# A nanobody against a DUF177 domain-containing protein

The target, a DUF177 domain-containing protein or one domain of it: MNYNVSQLLKEPTGSEREFDIDEGGFGDPEYTVDYASGSVTMVRTHHGVWVQGQLTVRVAQDCSRCLTDFSQILELELDEEYFPEVDVRTGRRELPPDDWEGLYIGADHMLDLGEATRQSALAVLPLKPLCKPDCVGICDRCGVDQNHSTCDCYAMEIDPRWAALQSLIIEPGT

The starting nanobody: QVQLVESGGGLVQAEGSLRLSCLVSGDVSDLRNIGWYRQAPGKQREFVARIYSSGRIDYADSVRGRFTISKDNSKKTLYLQMGSLQPEDTAVYYCRLWRGGTYWGQGTQVTVSS

Modelled complex:
């Protein structure tokens, strides 16, 4: 999701661009946004471009307990400022303000909206995602998904104290 | 639900001063991305000033040095101190908030007479 902002950077402070987003298949190797839809406003600031938007995204994840692939729908609010690494008119390198903690527009004047989307998604995604709240996970001995199957890797043994008692009880009933 | 109510508009002579207020009500804990816009008759609504979530402030070139934007989070109120007013500043002034979406106030009329 890359947008050419060279013209916006040449416009006065407060100039705006609106974009409708309908994109699929982008993101980091650790999590992939399968689909994003919504609207974004890009605003020329004194320093660069501010991005504000509302996106509905579908994120592919792996369950931390059973390793099953699943998707999660997130409602994201984008609120990121981008600083241009070069002046659009002169081509000279620019230094951001000392306290800059925002994102950057590269020398090609392309704004990477995926970067802002990733930042917003990381703010709401759990560190250990679960396919469902009560996922029981995989068996650590045989690897079966205990949500769909059962195994006897931890089959209960008779308590030794009960074994002694059991032999006494069995004889009366033959 | 969020509501914005502007006040403080009126009639003022050229070179005069005026202070606008925008009271934000509803489910808002902090005034992060908020600003002022204005619309003169027959013209498009234009940007005046904005405070961003970072705390940075922008002004339109036409008002820089004459207008000052500020906020008071405890009162949930945005301010615009307007000085050295000119007839070209005559407009309806709107408060705009970005919070899960965009919200506009109803506007307050500022009229600058020569």
């Amino acid at each position: 999701m890359n947008y050419n902002v060279s013209q916006l950077l040449k416009e006065p402070t407060g100039s705006e661009r609106e974009f409708d987003i309908d994109e699929g298949g982008f993101g980091d190797p650790e999590y992939t946004v399968d689909y994003a839809s919504g609207s974004v406003t890009m605003v020329r600031t004194h320093h660069g471009v501010w991005v504000q938007g509302q996106l509905t995204v579908r994120v592919a994840q792996d369950c931390s307990r059973c390793l099953t692939d699943f998707s999660q729908i997130l409602e994201l609010e984008l609120d990121e400022e981008y600083f241009p690494e070069v002046d659009v008119r002169t081509g000279r390198r620019e230094l951001p303000p000392d306290d800059w903690e925002g994102l950057y527009i590269g020398a090609d004047h392309m704004l990477d909206l995926g970067e802002a989307t990733r930042q917003s998604a990381l703010a709401v995604l759990p560190l250990k995602p679960l396919c469902k709240p009560d996922c029981v996970g995989i068996c650590d001995r045989c690897g079966v998904d205990q949500n769909h199957s059962t195994c006897d890797c931890y089959a209960m043994e008779i308590d030794p104290r009960w074994a002694a008692l059991q032999s006494l009880i069995i004889e009366p009933g033959t | 639900q969020v509501q914005l109510v502007e006040s403080g508009g009126g009639l003022v002579q050229a070179e005069g001063s005026l202070r606008l207020s925008c009271l934000v009500s509803g489910d808002v804990s902090d005034l992060r991305n908020i600003g002022w816009y204005r619309q003169a008759p027959g013209k498009q609504r234009e940007f005046v000033a904005r405070i961003y979530s970072s705390g940075r402030i922008d002004y339109a070139d036409s008002v820089r040095g004459r207008f000052t934007i500020s906020k008071d989070n405890s009162k949930k109120t945005l301010y615009l101190q307007m000085g050295s007013l000119q007839p070209e500043d005559t407009a309806v002034y709107y408060c705009r908030l970005w919070r899960g979406g965009t919200y506009w106030g109803q506007g307050t009329q500022v009229t600058v007479s020569s």

The site is a set of target strands carrying W50 and the acidic E16, E77, D79 and E81, bordered by loop residues such as T45, H46 and E101. At the start, binder N33, Y52 and W98 lie against target W50, while binder R32, R56 and R96 pair with target D79, E81 and E16, respectively.

Each substitution's effect is inferred from how a model rates the interface, so structures and outcomes alike are computed, not measured. Every step alters the parent sequence, the best design so far. Substitutions are always in the nanobody, which is numbered sequentially rather than by an antibody scheme.

## CDR2 and the target's acidic edge

Q: What does Y52L+S53Y do in CDR2?

A: The modelled interaction gets far weaker, and no reliable pose emerges. In the parent, Y52 rests on target T45 and W50, and S53 hydrogen-bonds to target D79. Removing one ring and adding another next door may spoil both contacts.

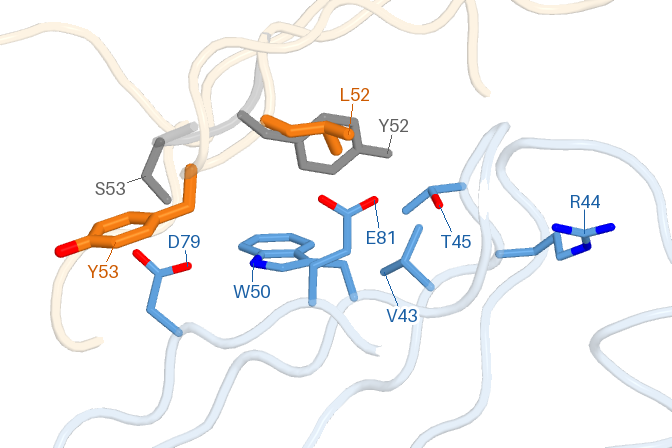
Y52L+S53Y overlaid on the parent's pose near target T45, W50 and D79, with old side chains gray, new ones orange and target residues blue. These views use one predicted model apiece and draw its polar contacts as dashes; the description keeps to bonds found in a majority of the models.

Q: How does R56L+D58N fare, further along the loop?

A: It ranks far lower, again without a dependable pose. Leucine cannot reproduce the salt bridges from binder R56 to target E81 and D99. Binder D58, which nestles against target T13, T45 and H46 and hydrogen-bonds to the H46 backbone, also loses its charge. Either change could be responsible.

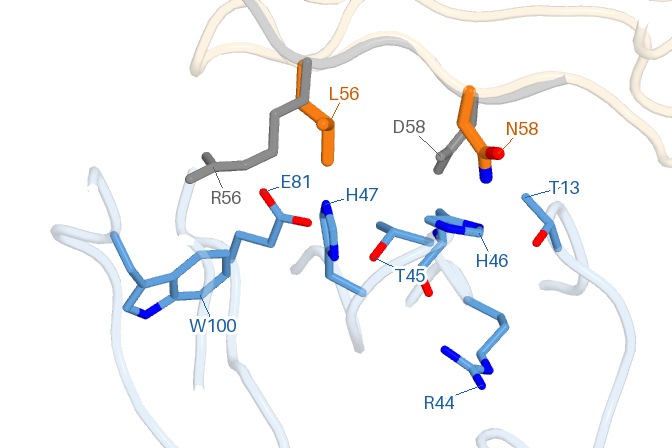
R56L+D58N overlaid on the parent's pose near target T45, H46, E81 and W100.

Q: What about Y52F+S54K?

A: The calculation favors it, and it becomes the parent sequence. Binder F52 keeps the ring against target T45 and W50 without the hydroxyl. Where serine had no lasting partner, K54 forms a salt bridge with target E101. Meanwhile, binder R56 leaves target D99 and W100 for H47. Either the less polar ring or the new charge pair may help.

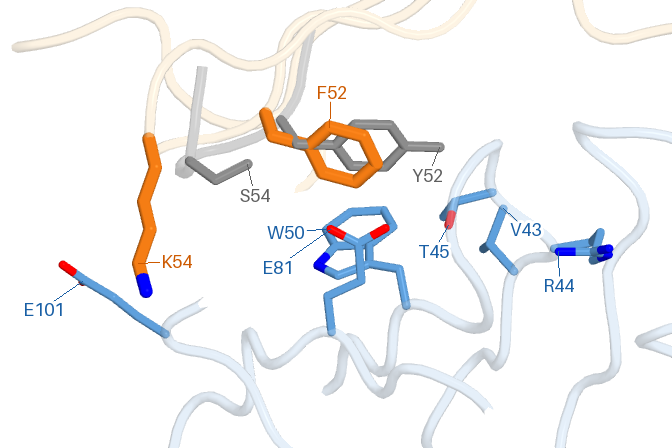
Y52F+S54K with target T45, W50, E81 and E101.

## CDR2 and CDR3 on either side of target W50

Q: How does R56T+G100H, spanning both loops, compare?

A: The modelled interaction weakens. Binder T56 still touches target H47 but has no charge for E81. The backbone of binder G100 hydrogen-bonded to target Q52 and E77, whereas histidine only grazes them. The bridge from K54 to target E101 also goes, so several losses may contribute.

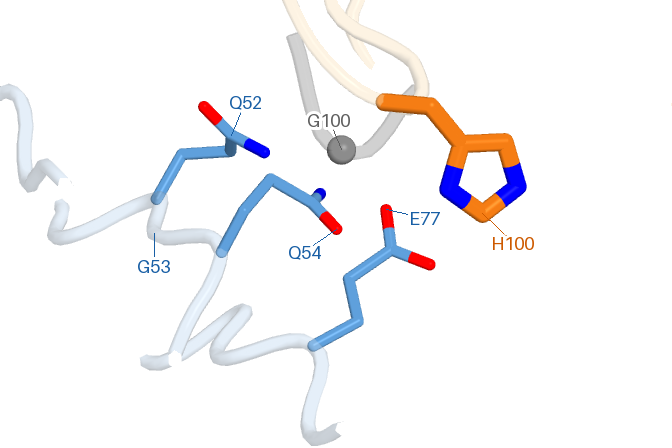
G100H with target Q52, Q54 and E77.

Q: What follows from F52V+G101N?

A: This pair ranks much lower. Binder V52 retains target W50 but loses T45, as might be expected of a shorter side chain. Binder N101, in CDR3, merely brushes target Q54, though replacing glycine could restrict the loop's shape.

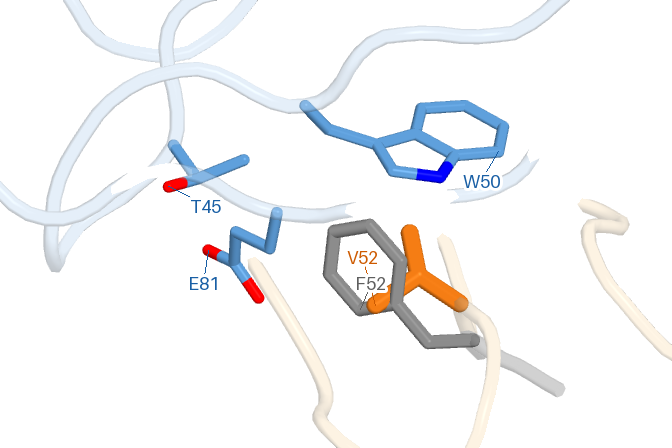
F52V with target T45, W50 and E81.

Q: What happens with R50Y+R99G?

A: It is strongly disfavored. Binder Y50 lies against target W50 as arginine did, and binder position 99 has little contact before or after. Yet the pose shifts, and binder G100 loses its hydrogen bond to target Q52. Keeping a contact need not preserve the fit around it.

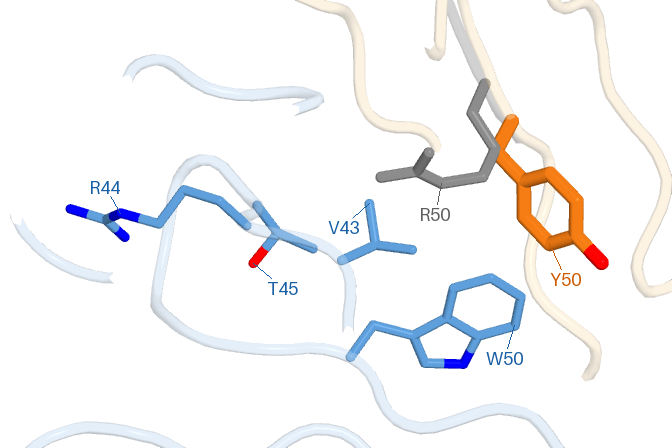
R50Y with target V43, T45 and W50.

Q: And R50K+F52L?

A: The modelled interaction is much weaker, with no trustworthy pose. Both original residues lean on target W50. Lysine keeps the charge and leucine the hydrophobicity, but neither offers the flat surface of a guanidinium group or a ring, which may matter beside tryptophan.

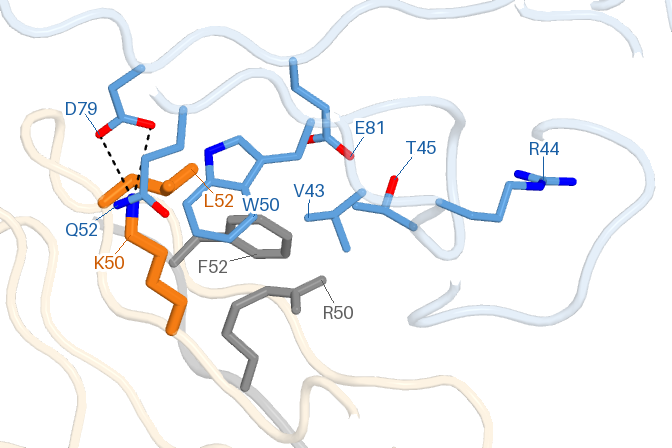
R50K+F52L with target T45, W50 and D79.

Q: Within CDR3, what does R96N+R99G do?

A: It ranks below the parent. Binder R96 had a salt bridge to target E16, and the shorter, neutral asparagine finds no stable partner. Binder position 99 remains peripheral. The missing bridge is a plausible cause, though R99G also appeared in the disfavored R50Y pair.

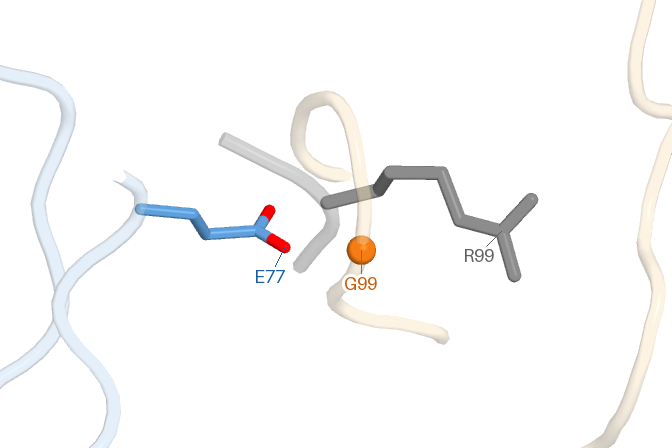
R99G with target E77.

Q: Where does K54S+R99L land?

A: The calculation disfavors it. Restoring serine at binder position 54 removes the bridge to target E101, while L99, like arginine, hardly reaches target E77. This suggests that the lysine is useful, without isolating it.

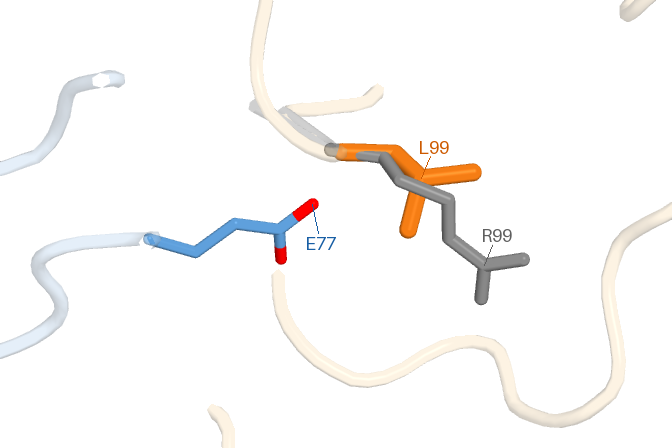
R99L with target E77.

Q: What is the effect of R56K+R99Y?

A: The modelled interaction strengthens, and both substitutions carry forward. Binder K56 keeps the bridge to target E81 but leaves H47, and binder F52 now also touches E81. Y99 has no consistent target contact. Binder S53, K54 and G100 lose bonds to target D79, E101 and Q52, respectively, so the contacts do not readily explain the gain.

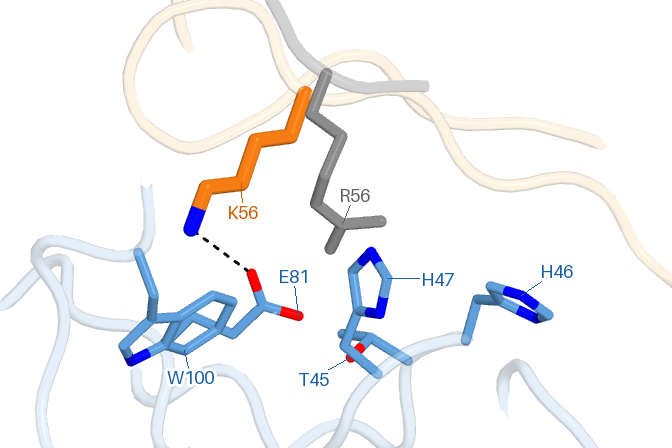
R56K with target H47, E81 and W100.

## The CDR2 turn and the CDR3 loop

Q: How does F52L+S53G compare with this parent?

A: It falls far down the ranking, and the model cannot settle on a pose. Binder F52 spanned target T45, W50 and E81, while S53 only skimmed the surface. Losing the ring seems the likelier cause, although glycine may also loosen the turn.

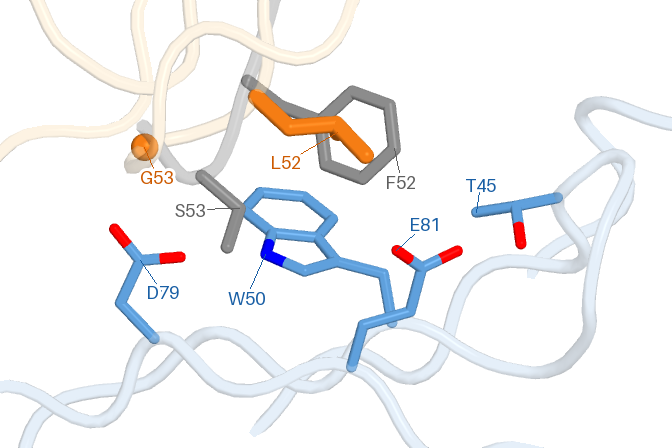
F52L+S53G with target T45, W50, D79 and E81.

Q: What comes of F52Y+G101R?

A: It is heavily disfavored and has no reliable pose. Tyrosine at binder position 52 was compatible with the starting pose, which casts suspicion on the arginine. Binder G101 scarcely meets target Q54, but there may be little room for a side chain.

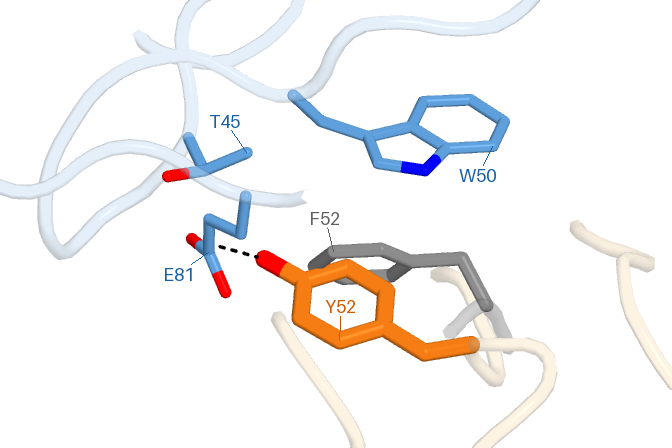
F52Y with target T45, W50 and E81.

Q: What does S53N+W98S bring?

A: A far weaker modelled interaction, with the pose left uncertain. Binder W98 lay against target W50 and Q52, a broad contact that serine cannot supply. S53 had only glancing contacts, and without a pose we cannot tell what asparagine does there.

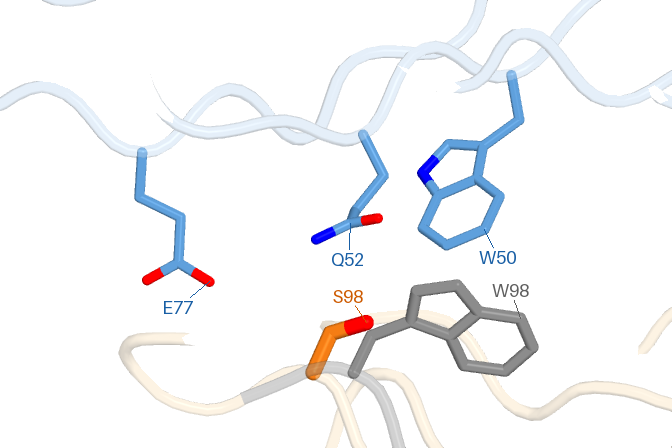
W98S with target W50, Q52 and E77.

Q: How do the reversions F52Y+K56R fare?

A: They rank lower. Binder Y52 keeps target T45 and W50 but loses E81, while binder R56 bridges to E81 and regains target H47. Binder S53 recovers its bond to target D79, but binder R50 slips off target W50. The parent's residues may simply fit together better.

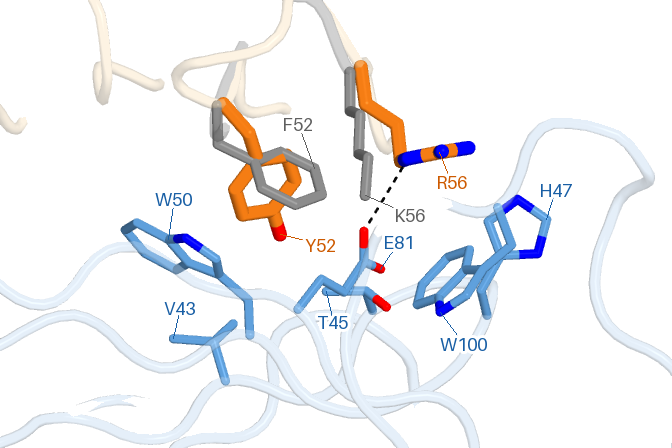
F52Y+K56R with target T45, H47, W50 and E81.

Q: And K56R+G101T?

A: The modelled interaction weakens sharply. Binder R56 again meets target H47 and E81, F52 loses target E81, and T101 makes no lasting contact. The previous step also contained K56R and dropped less, which points tentatively to the loss of glycine.

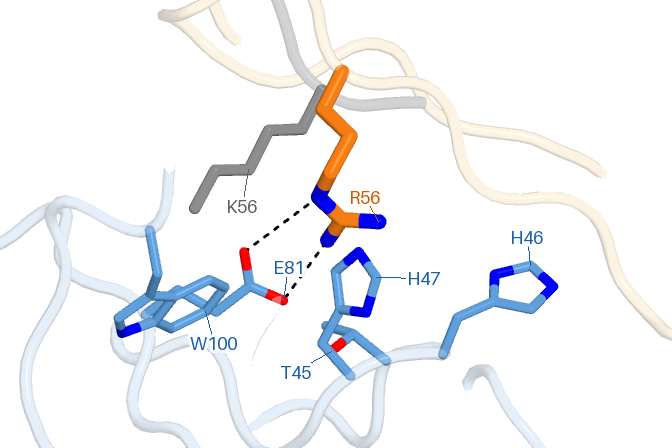
K56R with target H47, E81 and W100.

Q: What does the calculation make of F52I+S53A?

A: It strongly disfavors the pair. Binder I52 holds target W50 but loses T45 and E81, and A53 only grazes target D79. Binder K54 regains its bridge to target E101, without rescuing the design. As with valine, a branched side chain seems a poor stand-in for the ring.

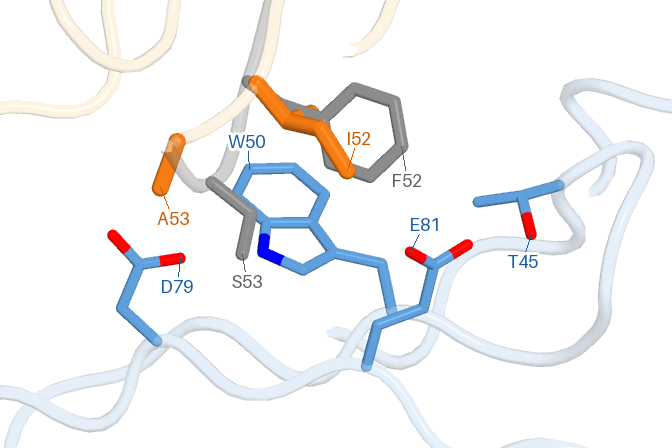
F52I+S53A with target T45, W50, D79 and E81.

Q: Where does F52Y+G101K rank?

A: Far below the parent, with no dependable pose. F52Y paired with K56R kept its pose, so the lysine at binder position 101 is suspect. Since the glycine makes so little contact with target Q54, its value may lie in its small size or backbone freedom.

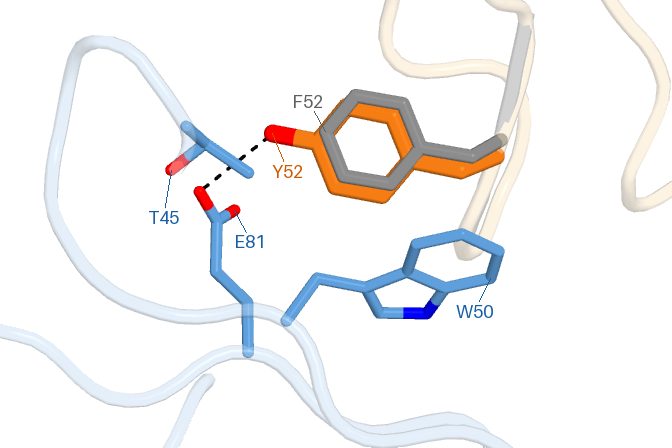
F52Y with target T45, W50 and E81.

Q: What happens with S53N+G55D?

A: The modelled interaction gets stronger, and this becomes the parent sequence. Where serine barely reached, binder N53 hydrogen-bonds to both the side chain and backbone of target D79. Binder D55 has no steady partner, but binder R32 gains a bridge to target E77 and K54 recovers target E101. The longer amide is an appealing explanation, though D55 may help shape the turn. This also suggests that W98S drove the earlier drop with S53N.

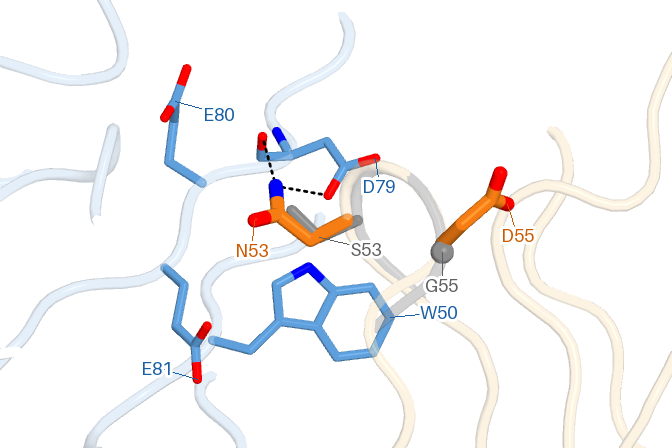
S53N+G55D with target W50, D79, E80 and E81.

## The whole interface

The best design carries Y52F+S53N+S54K+G55D+R56K+R99Y. It ranks far above the start, and its predicted interface is confident.

Its sequence: QVQLVESGGGLVQAEGSLRLSCLVSGDVSDLRNIGWYRQAPGKQREFVARIFNKDKIDYADSVRGRFTISKDNSKKTLYLQMGSLQPEDTAVYYCRLWYGGTYWGQGTQVTVSS

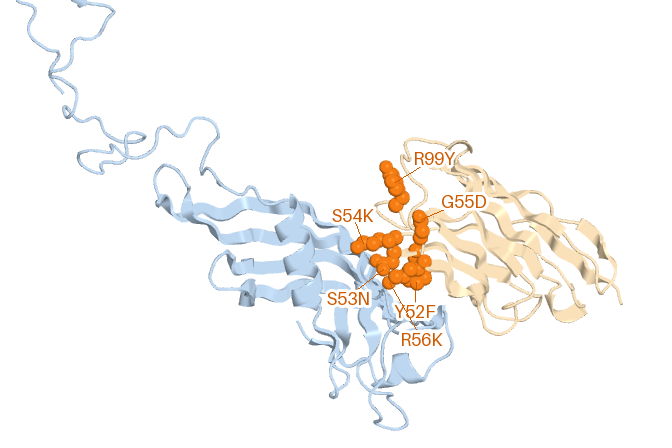
The final complex, with the target pale blue, the binder pale orange and side chains that differ from the start as orange spheres.

What does this target want from a binder? The predictions favor broad, flat side chains around target W50: binder R50, F52 and W98, accompanied by N33. Around that core, they favor positive charges facing the target's acids, with binder R32 at E77, K54 at E101, K56 at E81 and R96 at E16. Binder N33 and N53 supply amides for target D79. Binder D58 sits at the target's T45 and H46 loop, while framework Y37 hydrogen-bonds to target E16 and framework F47 covers target T13 and G14.

The predictions disfavor designs with aliphatic residues at binder position 52, neutral ones at 56 or 96, serine at 98, or replacements for R50, G100 or G101. Because every step changes two residues, these preferences are inferred from pairs, and the most consistent are a ring at binder position 52 and glycine at 101.